User: The target is cyclin-dependent kinases regulatory subunit 1 from Oryza.

Target sequence: MGQIQYSEKYFDDTYEYRHVVLPPEVAKLLPKNRLLSENEWRAIGVQQSRGWVHYAIHRPEPHIMLFRRPLNFQQQQEAAAAAAAQMLPK

Starting binder: MKIKFTRALYRQLKIIIYLLKNGLMPKGASITFVAEGYKFTREDFEELEKELEEKKEEFEKEEQ

This is the structural model for those sequences.
């Protein structure tokens, strides 16, 4: 039984990217020609941090999922959390 | 730079090239990919595509 493989991240000026290679048992759960929501790809067993978007289909090898998220996503999440904490009445 | 291709590196570079050729990355964007001690930029991928094609038979046999 194969395991889900997670690539190293790669980057452009706007996004960070990762692809995930599904083994056959998991790939059978992947709908054809449809992007999955976060809840959906977590349900098939993909385990990665928040913010990743299944943004495109790799048609030559459909068992490979293509993900991206904004470069500063984690900083934005940390800033929002910090801002929310400061907005609370002291 | 002389690259020692692994199957993982081969697949990653092929996917990045797919993204570039299919307009799945912003037009004209810089690209940075660091893996296995190598750093690849957008300019590298035009040369890399030729090298990957030479390795195709070697690495695609395992996809059975």
């Amino acid at each position: 039984m194969g395991q889900i493989q997670y690539s190293e991240k790669y980057f452009d000026d706007t996004y960070e990217y990762r692809h995930v290679v599904l083994p056959p048992e998991v790939a059978k759960l992947l709908p054809k020609n449809r992007l999955l929501s976060e809840n959906e790809w977590r349900a098939i067993g993909v385990q990665q941090s928040r913010g990743w978007v299944h943004y495109a289909i790799h048609r030559p090898e459909p068992h490979i999922m293509l993900f991206r998220r904004p470069l500063n996503f984690q900083q934005q999440q940390e800033a929002a959390a910090a801002a929310a904490a400061q907005m609370l009445p002291k | 730079m002389k690259i020692k291709f692994t199957r993982a590196l081969y697949r990653q570079l092929k996917i990045i090239i797919y993204l570039l050729k299919n307009g799945l990355m912003p037009k004209g964007a810089s690209i940075t990919f660091v893996a296995e001690g190598y750093k690849f930029t957008r300019e590298d991928f035009e040369e890399l595509e030729k090298e990957l094609e030479e390795k195709k038979e070697e690495f695609e046999k395992e996809e059975q």

All structures and outcomes here come from computational prediction, so real binding may differ.

Compare the Q12I variant with the starting binder: which binds the target more tightly?

Expert: Q12I is predicted to, and it becomes the running best. In the binder's first helix, Q12 lies against target H19, whereas I12 meets target Y10. A branched hydrocarbon plausibly suits that aromatic ring better than a polar amide does. Neighbors shift too: binder R11 picks up H19, and binder I15 trades target I64 for L66.

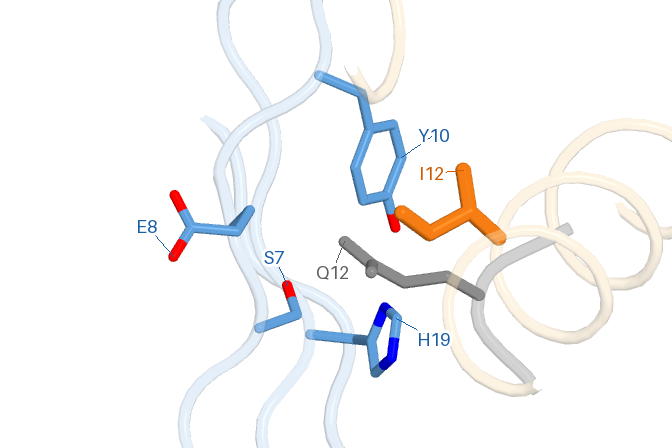
Q12I near target Y10 and H19, with the old side chain gray, the new one orange and target residues blue. These views use one predicted model apiece and draw its polar contacts as dashes; only those that persist from model to model count as bonds in the text.

User: Suppose R11A is introduced into the binder. What happens to its binding?

Expert: Probably little, by the prediction, so R11 stays. This helix arginine rests on target H19 and I64 and forms a salt bridge with target E61. Alanine only grazes H19, but binder K14 now pairs with E61, which may compensate.

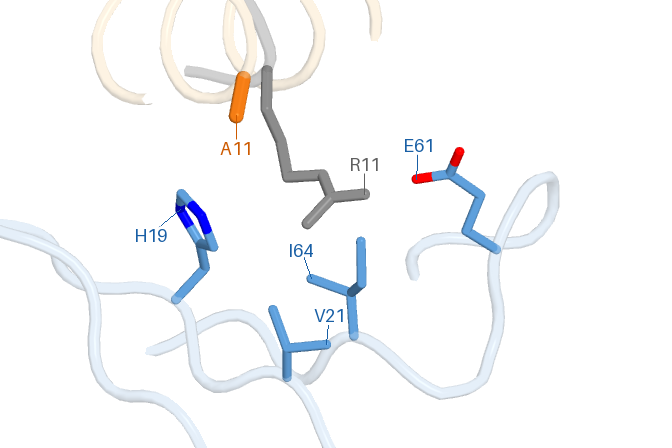
R11A with target H19, V21, E61 and I64.

User: How do R11T and I15T together change the interaction?

Expert: They are expected to weaken it, and neither is kept. Binder T11 retains target H19 but loses I64 and the E61 salt bridge. One helical turn along, I15 touches target H19, H58 and L66, while the smaller, polar T15 reaches only L66. Since R11A is tolerated, position 15 is the likelier cause, though this pair cannot prove it.

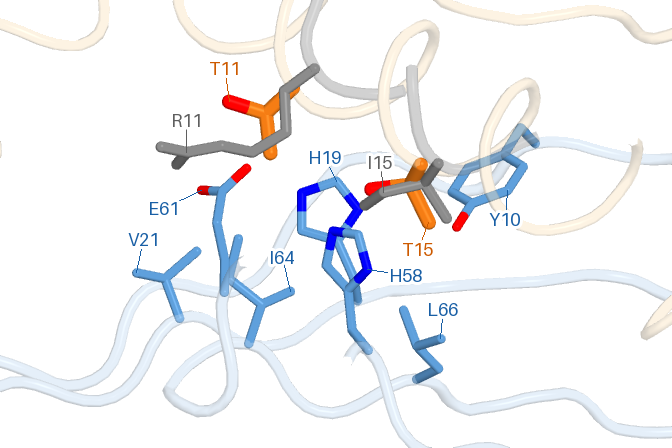
R11T and I15T with target H19, H58, E61, I64 and L66.

User: Which binds more tightly, the M25F variant or the running best?

Expert: Neither; they look equivalent in the prediction, and M25 remains. In the loop after the binder's helix, methionine only brushes target D12 and Y17. Phenylalanine settles against Y17, but that aromatic contact brings no evident benefit.

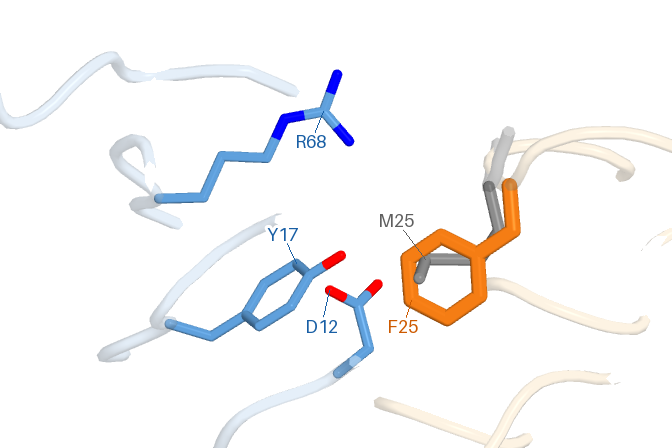
M25F with target D12, Y17 and R68.

User: Suppose the binder gets I12M and V34W. What happens?

Expert: Predicted binding hardly moves, so both are set aside. Binder M12 keeps target Y10 and extends to E8. In the loop after the binder's first strand, W34 does what valine does, lying against target F11 and sharing a backbone hydrogen bond with it. Both stay hydrophobic and keep their partners, which may explain the tie.

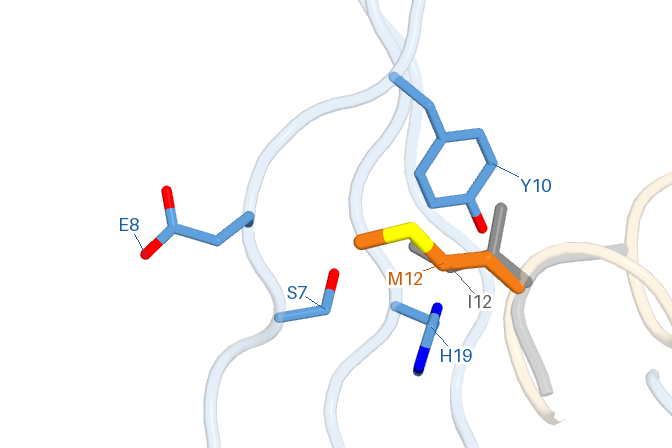
I12M with target S7, E8, Y10 and H19.

User: How would V34T with E63A affect the interaction?

Expert: It is predicted to stay much the same, and neither is adopted. Binder T34 preserves both the side-chain contact and the backbone bond with target F11. Near the binder's C-terminus, E63 sits close to the like-charged target E61, while alanine has no lasting contact. Removing that possible repulsion yields no visible gain in this pair.

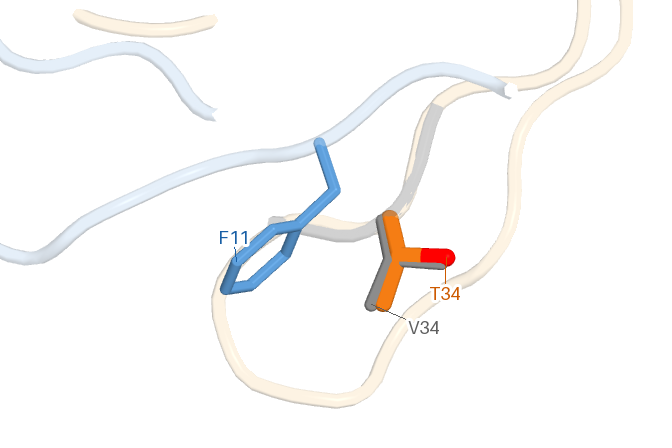
V34T with target F11.

User: Compare Y18V plus L24I with the running best: which binds better?

Expert: They are computed to be about level, so the running best stands. Y18, on the binder's helix, hydrogen-bonds to the backbone of target I57 and R59 and leans on H58 and P60. Valine keeps only H58. In the binder's loop, L24 skims target A56 and R68, whereas isoleucine sits against Y55 and A56. That gain could offset the loss, or both could be unimportant.

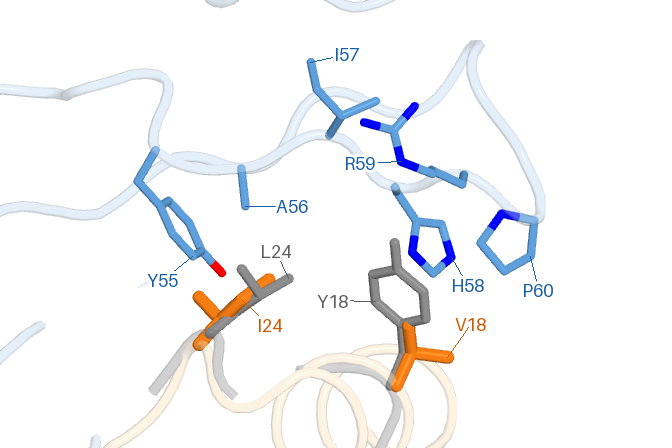
Y18V and L24I with target Y55, A56, I57, H58, R59 and P60.

User: Suppose I15Q goes in. What happens to binding?

Expert: It is predicted to weaken, so I15 stays. Binder Q15 still touches target H19, H58 and L66 and even adds a hydrogen bond to H58, while binder Y18 loses its bond to the target R59 backbone. The likely lesson is that burying an amide here costs more, in lost bonds to water, than the new bond repays.

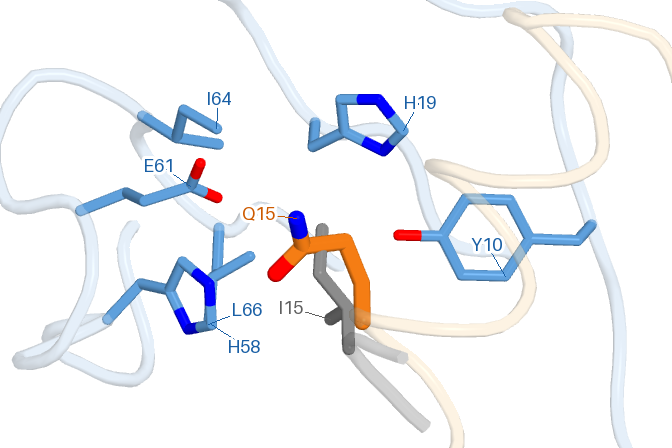
I15Q with target H19, H58, I64 and L66.

User: How do Y18D and M25H change the interaction?

Expert: They likely leave it unchanged, according to the prediction, and are not carried forward. Binder D18 gives up tyrosine's backbone bonds and its contact with target P60, but touches and hydrogen-bonds to target H58. Binder H25, like methionine, is only loosely near target D12 and Y17. Both positions seem able to take polar side chains.

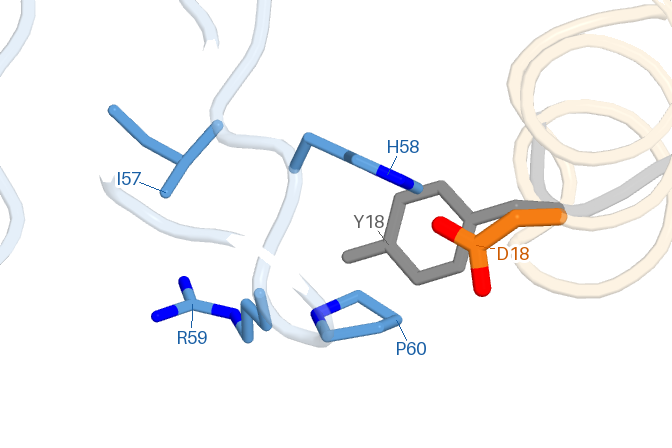
Y18D with target I57, H58, R59 and P60.

User: Which holds the target more tightly, T32Y or the running best?

Expert: Neither has a predicted edge, and T32 is retained. On the binder's first strand, threonine has only glancing contact with target F11, D12 and D13. Tyrosine rests on D13, but an acidic loop residue probably offers a ring little hydrophobic surface.

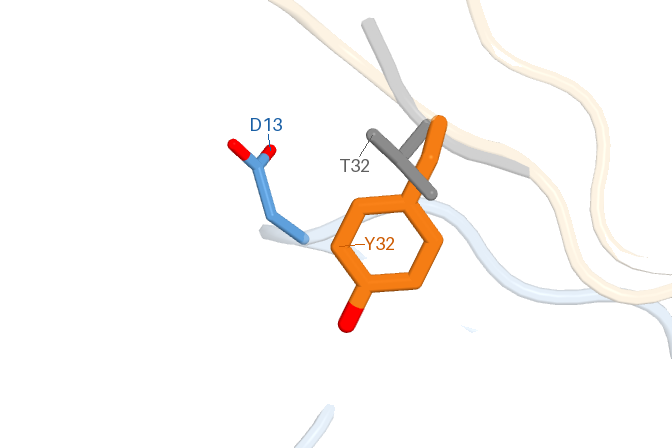
T32Y with target D13.

User: Suppose Y18F is introduced. What happens?

Expert: Little change is expected, so the running best stays. Without the hydroxyl, binder F18 loses the hydrogen bonds to the backbone of target I57 and R59, yet lies against I57, H58 and P60. This single change suggests those bonds are dispensable.

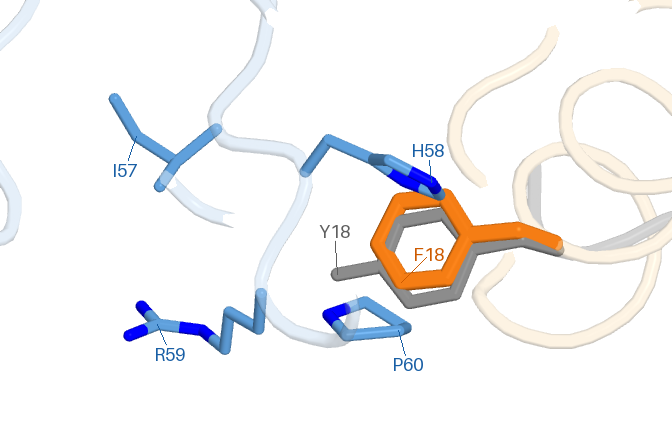
Y18F with target I57, H58, R59 and P60.

User: How would I15V with T32L alter the interaction?

Expert: Hardly at all in the prediction, and neither is kept. Binder V15 holds target H19 and L66 but lets go of H58, while L32 just grazes target F11. Binder I12 gains target H19, and binder V34 loses its backbone bond to F11. Valine is about threonine's size, so its tolerance hints that position 15 needs nonpolar character, although the accompanying changes differ.

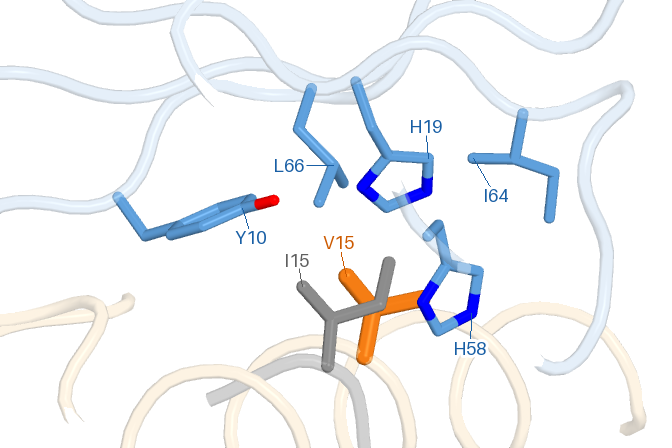
I15V with target H19, H58, I64 and L66.

User: Compare T32A with the running best: which binds more tightly?

Expert: They come out alike in the prediction, so T32 stays. Binder A32 remains marginally in touch with target F11 and D12, and binder S30 gains a backbone hydrogen bond to target D13. With large and small replacements tolerated, this side chain appears to matter little.

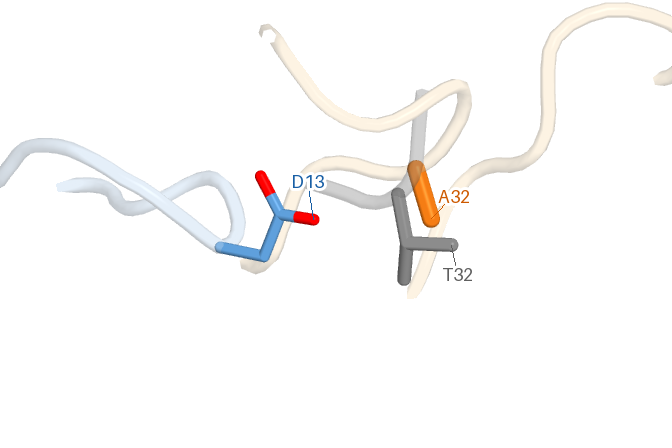
T32A with target D13.

User: Suppose Y18W and V34P go in together. What happens to binding?

Expert: It is predicted to improve, and this pair becomes the running best. Binder W18 trades tyrosine's hydrogen bonds for a broad ring lying over target H58, R59 and P60. Binder P34 still touches target F11 but, having no backbone NH, cannot donate a hydrogen bond. Binder T32 now bonds to the F11 backbone, and binder A35 reaches target E8, though binder F33 leaves target D12 and Y17. The wider ring or a stiffer loop could be responsible; neither change is tested alone.

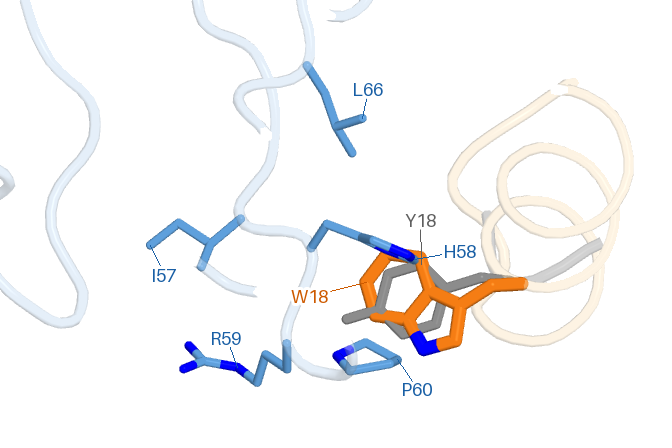
Y18W with target I57, H58, R59, P60 and L66.

User: How does I15F change the interaction?

Expert: It is predicted to weaken it greatly, so I15 remains. Binder F15 keeps target H19, H58 and L66 and adds I64. Elsewhere, binder K14 gains a salt bridge to target E61 and binder L24 a backbone bond to target R68. However, binder W18 slips off target P60 toward A56, and binder A35 loses target E8. The contacts alone don't explain so large a drop, but the ring may be too bulky, displacing the helix.

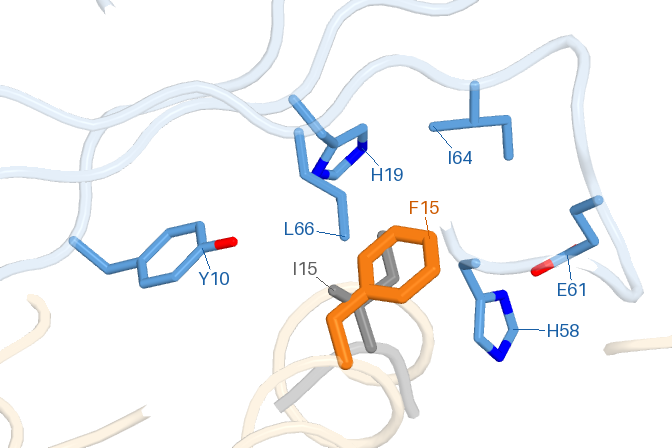
I15F with target H19, H58, I64 and L66.

User: Which binds more tightly, I16V with A29S or the running best?

Expert: The variant does, by the prediction, and it becomes the running best. On the binder's helix, V16 keeps isoleucine's contact with target Y10. In the binder's loop, S29 sits against target D12, which alanine scarcely reaches. Binder L24 gains a backbone bond to target R68, binder T32 nestles against target F11, and binder I15 moves from target L66 to I64. A smaller side chain may let the helix settle, and serine may suit the acidic loop, but their contributions cannot be separated.

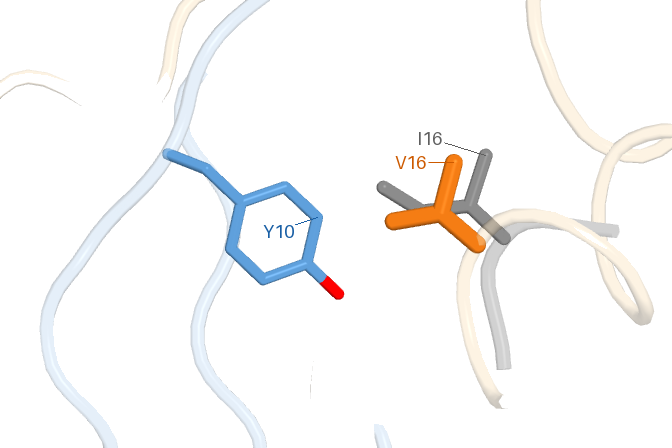
I16V with target Y10.

User: Which design is best overall?

Expert: The one carrying Q12I, I16V, Y18W, A29S and V34P. It is predicted to bind far better than the starting binder, with a confidently modelled interface.

Final sequence: MKIKFTRALYRILKIVIWLLKNGLMPKGSSITFPAEGYKFTREDFEELEKELEEKKEEFEKEEQ

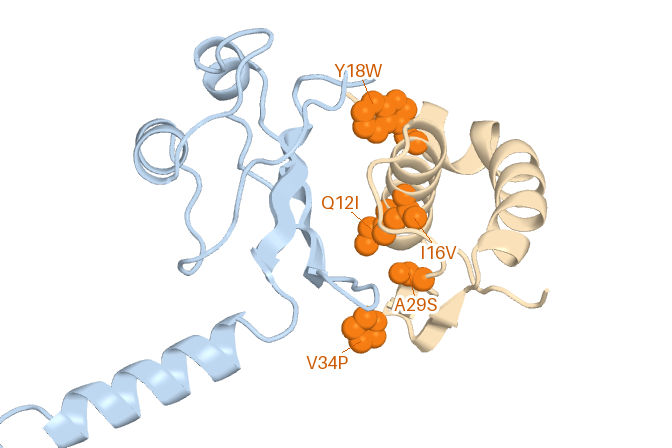
The whole final complex, with the target pale blue, the binder pale orange and side chains that differ from the start as orange spheres.

User: What does this target want from a binder?

Expert: The predictions favor a helix presenting nonpolar side chains to the target's sheet and adjoining loops. Binder position 15, facing target H19, H58 and I64 or L66, is the most demanding and does best with a compact aliphatic residue such as isoleucine or valine. Target Y10 is met by hydrophobic residues at binder positions 12, 16 and 33, with isoleucine preferred over glutamine at 12.

Binder position 18, against target H58 and P60, accepts varied side chains, and tryptophan is favored when paired with P34. Along the target's F11 and D12 loop, the best design uses a backbone hydrogen bond from binder T32, flanked by S29 and P34. Side chains at binder positions 11, 25 and 32 appear forgiving.

The predictions argue against polar or bulky aromatic residues at binder position 15, and against assuming that an extra contact or hydrogen bond means tighter binding.